# Fitting a nanobody to a HigB family toxin

The surface our nanobody covers has three parts: the loop at the start of the target chain, one face of a helix, and the exposed edge of a β-strand. They belong to a HigB family toxin from a type II toxin-antitoxin system of Dyadobacter.

Target sequence: MFCSNNREFAHPLDRWYDQALKANWASFSDVKQTCNSVDSIGNALFVFNIGGNKCRLIARILFKKRTLYIRFIGTHKEYDKVNLSKL

Starting nanobody: QVQLQESGGGLVQAGGSLRLSCAASGSISNAYALTWYRQAPGKQREWVATMLPNGMLMYASSVEGRFTLSRDNAKNTVYLQMNSLKPEDTAVYYCNLKRRGLDYWGQGTQVTVSS

Modelled complex:
């Protein structure tokens, strides 16, 4: 159900959601421990490689506020076109 | 068994605000993920926002900065504050409580945003 916005990535997105559900993300180190295919790209933005690199998810994570905004979900090709400064 | 009742929907002009409520018939424990979905006519149901059991708040990009989740444990109620509303926010909004093996839905509340 979480994946309803991006049905083509349903299974890997649901798995990512389950990881976030079980985790207590207080820092990037915590995120990396849960999702080892994650990179910080500045401005509180993090890129997750999901489903064996089938899907890129960009989230803004404000750890002190315990708030996450999903900014982008798409294929590797679609990610290459994203203007990161506008996120 | 938990029963959910959404309220607070209505007709509002673009740029306006509404606060949706989701009242539960029993105590909402921290074990539930609390989610709002929406569905516009002819479109698939769309995830909007979730409060995770660990307290983390998650939002879809389409509502970032405009929608805010909160809860009132004393009233067993979850709120979705919707500001700066746009015509594309027009939909039936559904509240969902989910935990291991349990999945409860409300009946929905209509939000209509006129231009």
């Amino acid at each position: 159900m979480f994946c309803s916005n991006n049905r083509e990535f349903a299974h890997p997105l649901d798995r990512w959601y389950d990881q976030a559900l079980k985790a207590n993300w207080a820092s990037f180190s915590d995120v990396k421990q849960t999702c080892n295919s994650v990179d910080s790209i500045g401005n509180a933005l993090f890129v997750f490689n999901i489903g064996g690199n089938k899907c890129r998810l960009i989230a803004r994570i404000l750890f002190k506020k315990r708030t996450l905004y999903i900014r982008f979900i798409g294929t590797h090709k679609e990610y290459d076109k994203v203007n990161l400064s506008k996120l | 068994q938990v029963q959910l009742q959404e309220s607070g929907g209505g007709l509002v002009q673009a740029g306006g605000s509404l606060r949706l409520s989701c009242a539960a018939s029993g105590s909402i424990s921290n074990a539930y993920a609390l989610t709002w979905y929406r569905q516009a006519p002819g479109k698939q149901r769309e995830w909007v926002a979730t409060m995770l059991p660990n307290g983390m708040l998650m939002y879809a990009s389409s509502v970032e900065g405009r929608f805010t989740l909160s809860r009132d444990n004393a009233k067993n109620t979850v709120y979705l504050q919707m500001n700066s509303l746009k015509p594309e926010d027009t939909a039936v909004y559904y509240c969902n409580l989910k935990r291991r093996g349990l999945d409860y839905w409300g009946q929905g509340t209509q939000v209509t945003v006129s231009s």

Residues are numbered sequentially along each chain, not by an antibody scheme. At the outset, the binder's Leu57, Tyr59 and Ser61 pair their backbones with the target strand at Arg66, Leu68 and Ile70. The early part of CDR2 faces the helix, while the framework covers the target's first residues. Every structure and outcome here is a computed prediction, and none has been measured.

## M56P

Is there any binding penalty from M56P? Yes, a large one is predicted, so the starting sequence remains our working design. Met56, in CDR2, rests against the target's Trp25 and Arg66, whereas the proline design cannot be placed on the target with confidence. Proline removes a long nonpolar side chain and restricts the backbone just before the strand pairing, and either could be responsible.

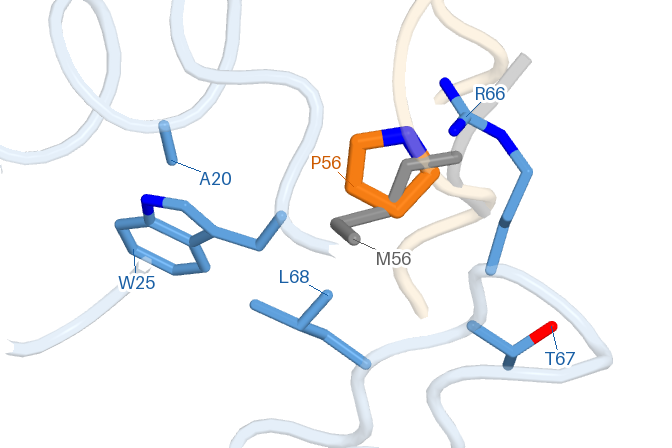
M56P, with the old side chain in gray, the new one in orange, and target residues including Trp25 and Arg66 in blue. Here and below, any dashes link polar atoms that lie close in one sampled model; the description keeps to bonds found in a majority of the models.

## N54S

If N54S is the only difference, does binding stay the same? No, it is predicted to increase, and this becomes the working design. Asn54 in CDR2 hydrogen-bonds to the target's Ala23 backbone and Arg66. Serine keeps a side-chain bond to Arg66 and settles against the target's Asn24, so a shorter polar group may fit this version of the loop more comfortably.

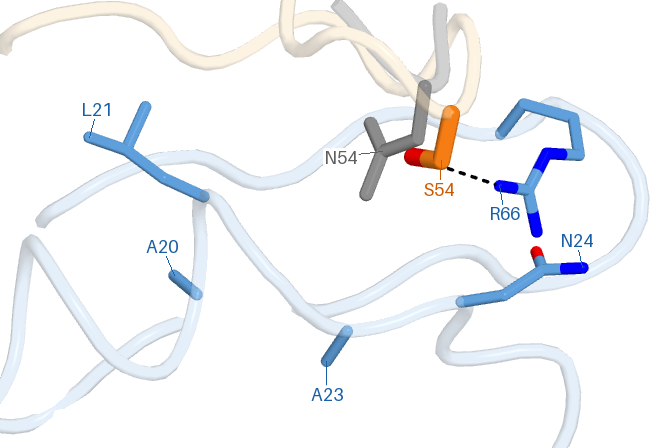
N54S beside the target's Ala23, Asn24 and Arg66.

## G55N/L57K/R100G

What does G55N/L57K/R100G do to the interaction? It loosens it in the prediction, and we set it aside. The contacts do not show why: binder position 55 still grazes the target's Arg66, 57 keeps its backbone pairing, and 100, in CDR3, has no lasting contact either way. Lysine near Arg66 could bring charge repulsion, but the three changes cannot be separated.

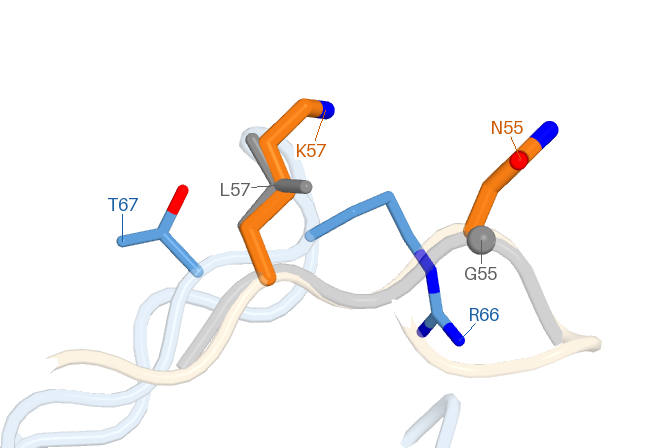
L57K and G55N with the target's Arg66 and Thr67.

## L52G

Does L52G cost any binding? No, it brings a predicted gain and joins the working design. Leu52 in CDR2 lies against Ala20 and Leu21 of the target helix, while glycine only brushes Leu21. Some neighboring contacts disappear, but the binder's Trp47, Thr50 and Pro53 gain packing against the target's Tyr17, Leu21 and Lys22, respectively. Perhaps the bulky leucine keeps those neighbors from settling onto the helix.

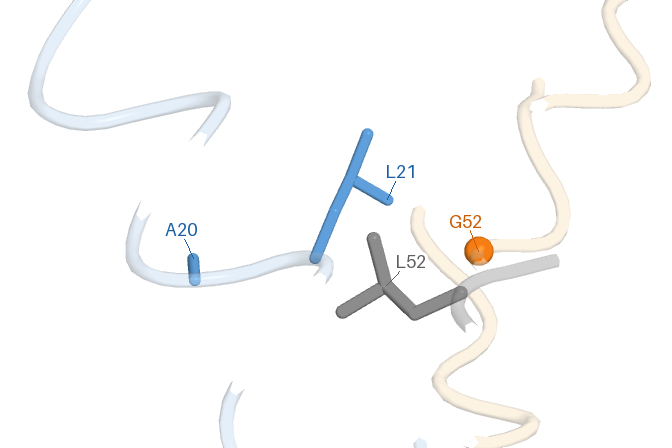
L52G opposite the target's Ala20 and Leu21.

## T50S/P53D/L57Y

With T50S/P53D/L57Y and nothing else altered, is binding the same? Yes, predicted binding is about level, and the working design stands. Within CDR2, Ser50 keeps the hydrogen bond to the target's Tyr17 but loses Leu21, Asp53 leaves the helix, and Tyr57 preserves the strand pairing. New backbone bonds from the binder's Met56 to the target's Ala20 and Ala23 may offset the losses.

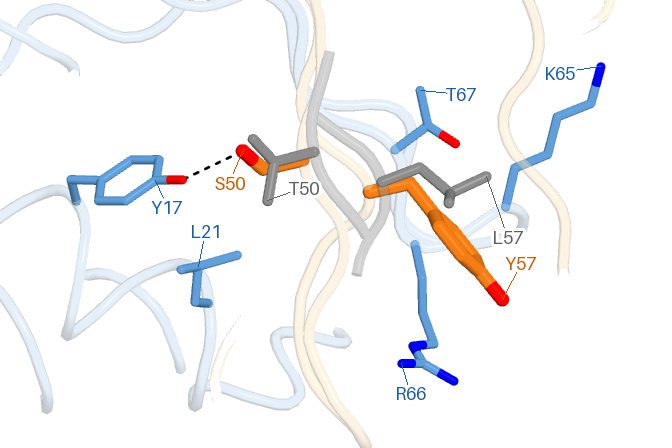
L57Y and T50S with the target's Tyr17, Leu21 and Arg66.

## L57F

How does L57F affect the interaction? The modelled interaction holds, and we keep leucine. Phenylalanine gives up contact with the target's Thr67 but retains the backbone bonds to its Arg66 and Leu68. This position seems to contribute mainly through its backbone.

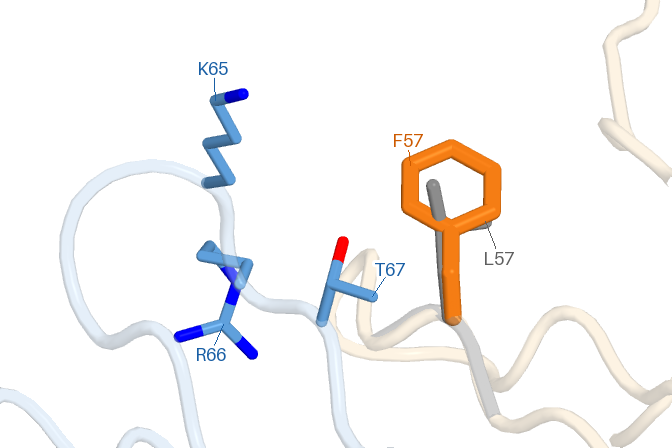
L57F near the target's Lys65, Arg66 and Thr67.

## M58F

Any penalty from M58F? None is predicted, and no bonus either, so methionine stays. Met58 in CDR2 reaches the target's Trp16, Tyr17, Ala20, Leu21 and Leu68, bridging helix and strand. Phenylalanine retains Ala20, Leu21 and Leu68, which suggests that this nonpolar patch accepts either hydrophobic shape.

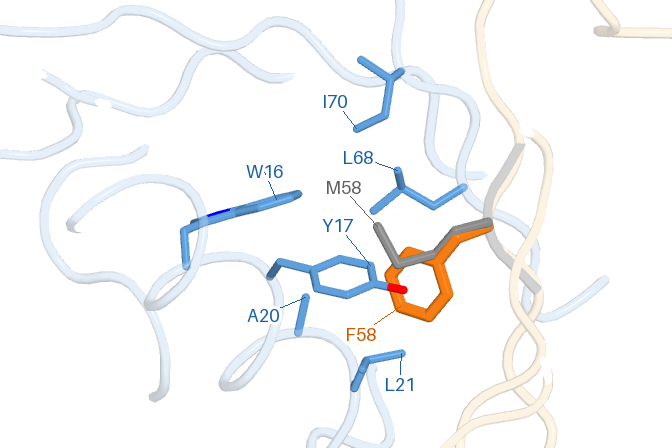
M58F among the target's Trp16, Tyr17, Ala20, Leu21 and Leu68.

## M56Q

If only M56Q differs from the working design, does binding hold? No, it is predicted to fall sharply, and we keep Met56. Methionine here lies against the target's Arg66 and Thr67, while glutamine merely skims the surrounding residues. The two side chains are similar in length, so the likely trouble is a polar amide in a site that favors nonpolar packing.

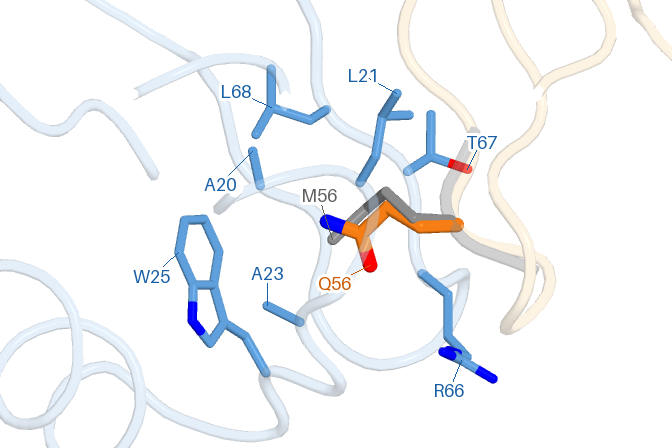
M56Q with the target's Trp25, Arg66, Thr67 and Leu68.

## T50E/G55F/Y59F

What happens to the interaction with T50E/G55F/Y59F? It is predicted to loosen greatly, and none of these changes carries forward. All three CDR2 positions keep their target partners: Tyr17 and Leu21 for 50, a glancing Arg66 for 55, and the strand for 59. The binder's Ser54 loses hydrogen bonds to the target's Ala23 and Arg66, but this design alone cannot tell us which change is at fault.

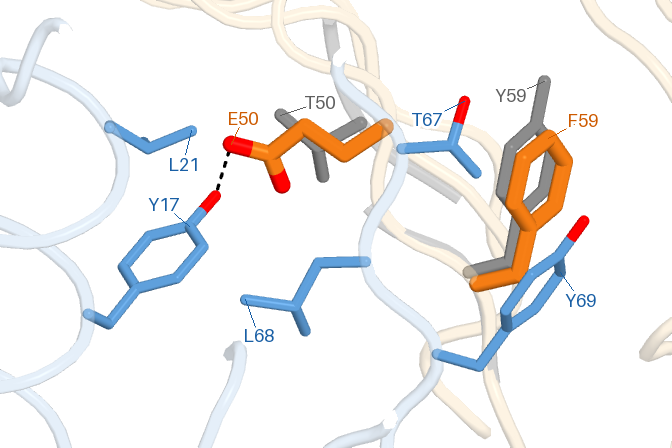
Y59F and T50E with the target's Tyr17, Leu21, Thr67 and Tyr69.

## Y32P/P53K/L102V

Do we pay for Y32P/P53K/L102V in binding? The prediction shows little cost or benefit, so the working design is unchanged. In CDR1, replacing Tyr32 removes contacts with the target's Asp18 and Lys22. The binder's Lys53 loses the helix, and position 102 in CDR3 has no stable contact before or after. The lost contacts appear dispensable, although a new bond from the binder's Thr35 to the target's Tyr17 may compensate.

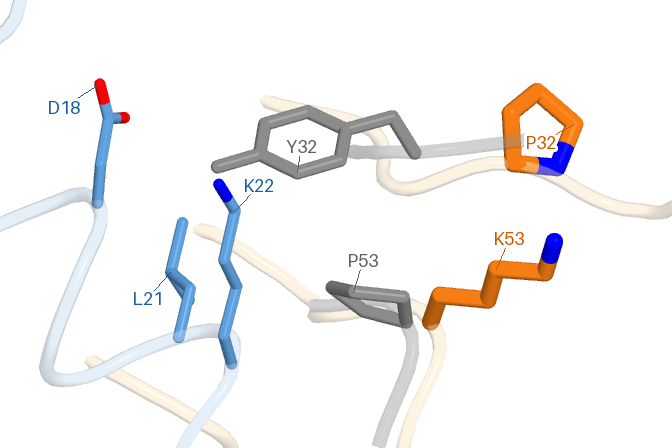
P53K and Y32P near the target's Asp18, Leu21 and Lys22.

## M56F

Would M56F alone leave binding where it is? Yes, computed binding is about the same, and methionine remains. Phenylalanine keeps the target's Arg66 and Thr67 and adds Ala20 and Leu68, while the binder's Pro53 loses its helix contacts. Set beside glutamine and proline, this suggests that position 56 needs a sizable hydrophobic side chain.

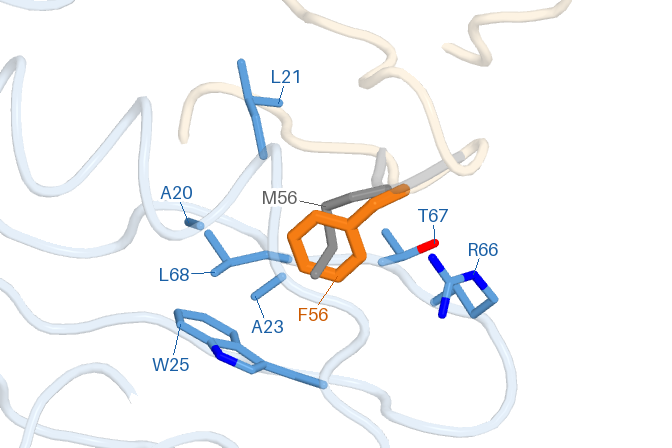
M56F among the target's Ala20, Arg66, Thr67 and Leu68.

## K98Q

What does K98Q do to the interaction? Nothing notable is predicted, and we keep lysine. Neither side chain at this CDR3 position stays in touch with the target, so removing the charge plausibly matters little.

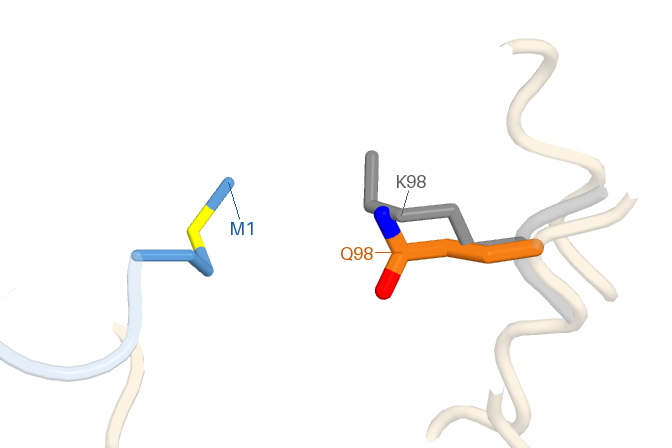
K98Q with the target's Met1.

## K98R

Is there a binding cost to K98R? Neither a cost nor a gain is predicted, so lysine stays. Arginine reaches the target's Met1, where lysine has no lasting contact, and small gains and losses occur along the helix. An added contact need not make a better design.

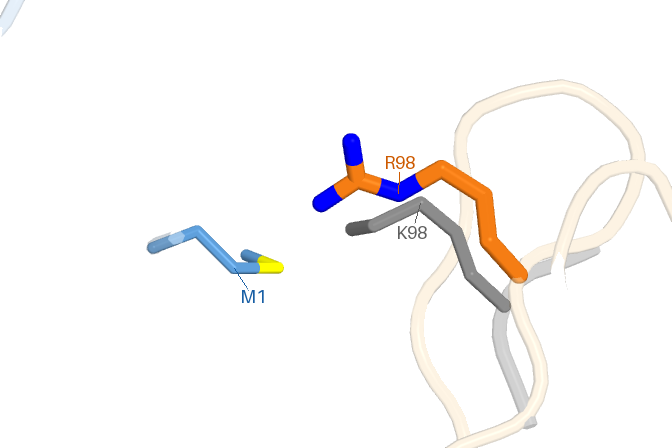
K98R with the target's Met1.

## G52Y/P53R/K98R

If G52Y/P53R/K98R is all that differs, is binding unchanged? No, predicted binding drops steeply, and the working design stands. The binder shifts on the target: Tyr52 and Arg98 engage the target's Asp14, Arg53 only grazes its Tyr17, and Thr50 loses its hydrogen bond to that tyrosine. Since K98R alone is neutral, crowding by the larger CDR2 side chains is a reasonable guess, though neither is tested alone.

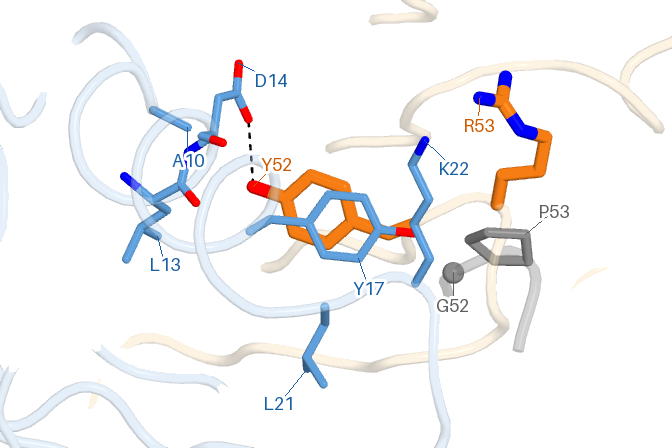
G52Y and P53R with the target's Asp14, Tyr17 and Leu21.

## T50E

How does the interaction respond to T50E by itself? It loosens greatly in the prediction, so threonine stays. The contacts offer no explanation, since both residues hydrogen-bond to the target's Tyr17 and lie against it and Leu21. Burying a charged carboxylate against these largely nonpolar side chains probably carries a heavy cost in lost hydration. This change could also be enough to account for the result of T50E/G55F/Y59F.

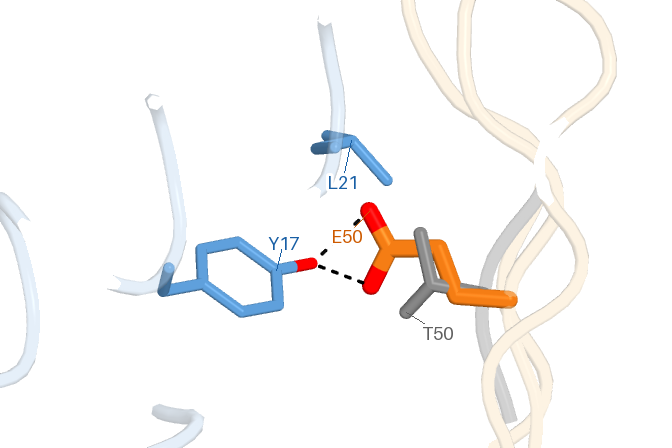
T50E beside the target's Tyr17 and Leu21.

## Y32D/G52N/S54N

Any binding penalty from Y32D/G52N/S54N? None: a gain is predicted, and all three changes enter the working design. Where glycine offers almost nothing, the binder's Asn52 hydrogen-bonds to the backbone of the target's Ala20 and Ala23 and rests on Leu21. The restored Asn54 keeps bonds to the target's Ala23 and Arg66 and meets its Asn24, while Asp32 gives up tyrosine's contacts with the target's Asp18 and Lys22.

An amide suits the exposed backbone groups at the end of a helix, so Asn52 is an attractive explanation. The changes arrive together, however, and the credit belongs to the set.

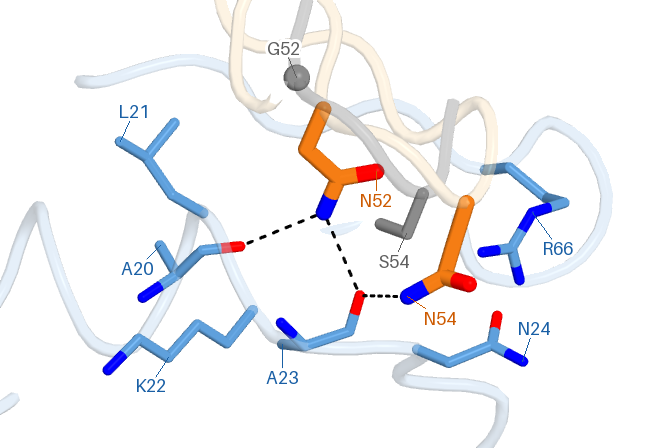
S54N and G52N with the target's Ala20, Leu21, Ala23, Asn24 and Arg66.

## T35V

With T35V as the sole difference, does binding stay level? Yes, it is predicted to, and we keep threonine. Valine has nearly the same shape without the hydroxyl, and both side chains at this CDR1 position only brush the target's Tyr17.

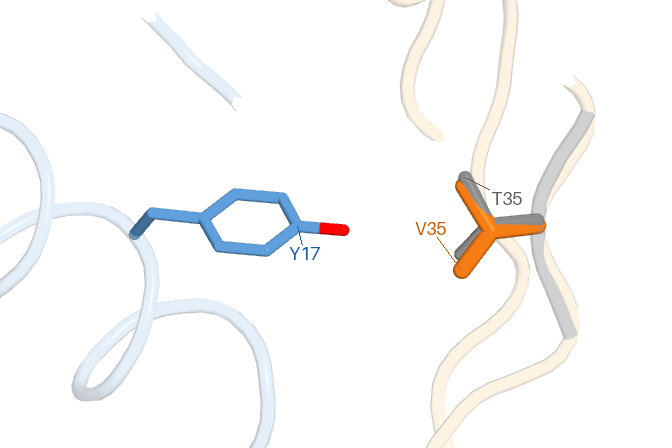
T35V near the target's Tyr17.

## P53V/G55Y/L57I

What effect does P53V/G55Y/L57I have on the interaction? Little is predicted, and the working design stays as it is. Binder positions 53 and 55 remain at the fringe of the interface, which may explain why even tyrosine is accommodated at 55. Ile57 loses the target's Thr67 but preserves the backbone pairing.

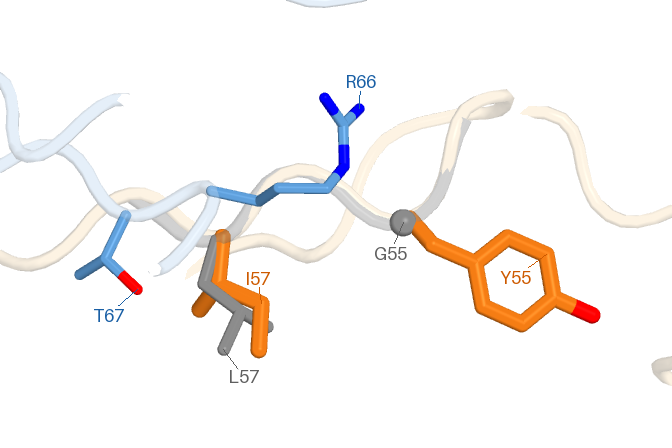
L57I and G55Y with the target's Arg66 and Thr67.

## N52A/M56F/D103H

Does N52A/M56F/D103H carry a penalty? Yes, predicted binding weakens, and we leave these changes behind. The binder's Ala52 still touches the target's Leu21 but cannot make asparagine's hydrogen bonds. Phe56 adds packing along the target strand, and position 103 in CDR3 has no lasting contact either way. Because M56F is neutral in an earlier background, the lost bonds at 52 are the likeliest cause, though that change is not isolated.

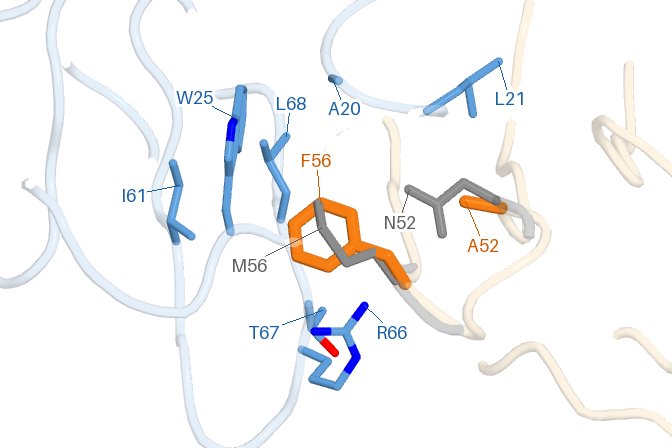
M56F and N52A with the target's Ala20, Leu21, Trp25 and Arg66.

## What this target wants from a binder

The best design overall comes from Y32D/G52N/S54N. It is predicted to be far better than the start, with a confidently modelled interface. Because position 54 returns to asparagine, the net changes are just Y32D/L52N.

Final nanobody: QVQLQESGGGLVQAGGSLRLSCAASGSISNADALTWYRQAPGKQREWVATMNPNGMLMYASSVEGRFTLSRDNAKNTVYLQMNSLKPEDTAVYYCNLKRRGLDYWGQGTQVTVSS

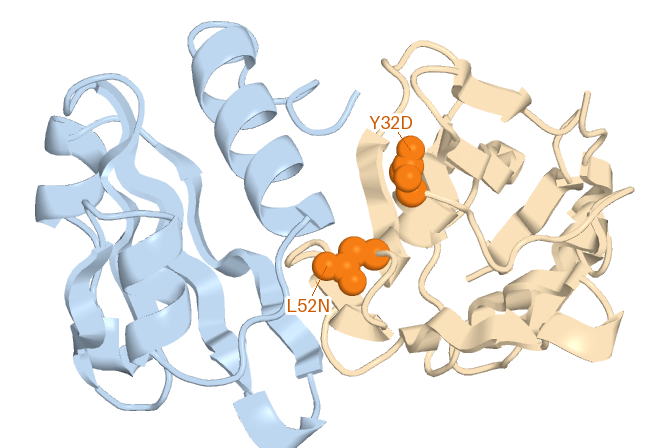
The whole final complex, with the target in pale blue, the binder in pale orange, and side chains that differ from the start as orange spheres.

The predictions favor a binder whose backbone at 57, 59 and 61 pairs with the target strand from Arg66 to Ile70. Several hydrophobic or aromatic side chains serve at 57. In the framework, Tyr37, Arg45 and Trp47 cover the start of the target chain, and Glu64 forms salt bridges with the target's Arg60 and Arg71, although no design tests these positions.

Within CDR2, the predictions favor a small hydroxyl side chain at 50 facing the target's Tyr17, and methionine or phenylalanine at 56 and 58. At 52, glycine is preferred to leucine, and the best design uses asparagine to bond with the end of the target helix. A small polar residue, serine or asparagine, suits 54.

They argue most clearly against glutamate at 50 and proline or glutamine at 56, and more tentatively against bulk at 52. The changes tried alone at the binder's peripheral positions 35 and 98 offer no predicted gain.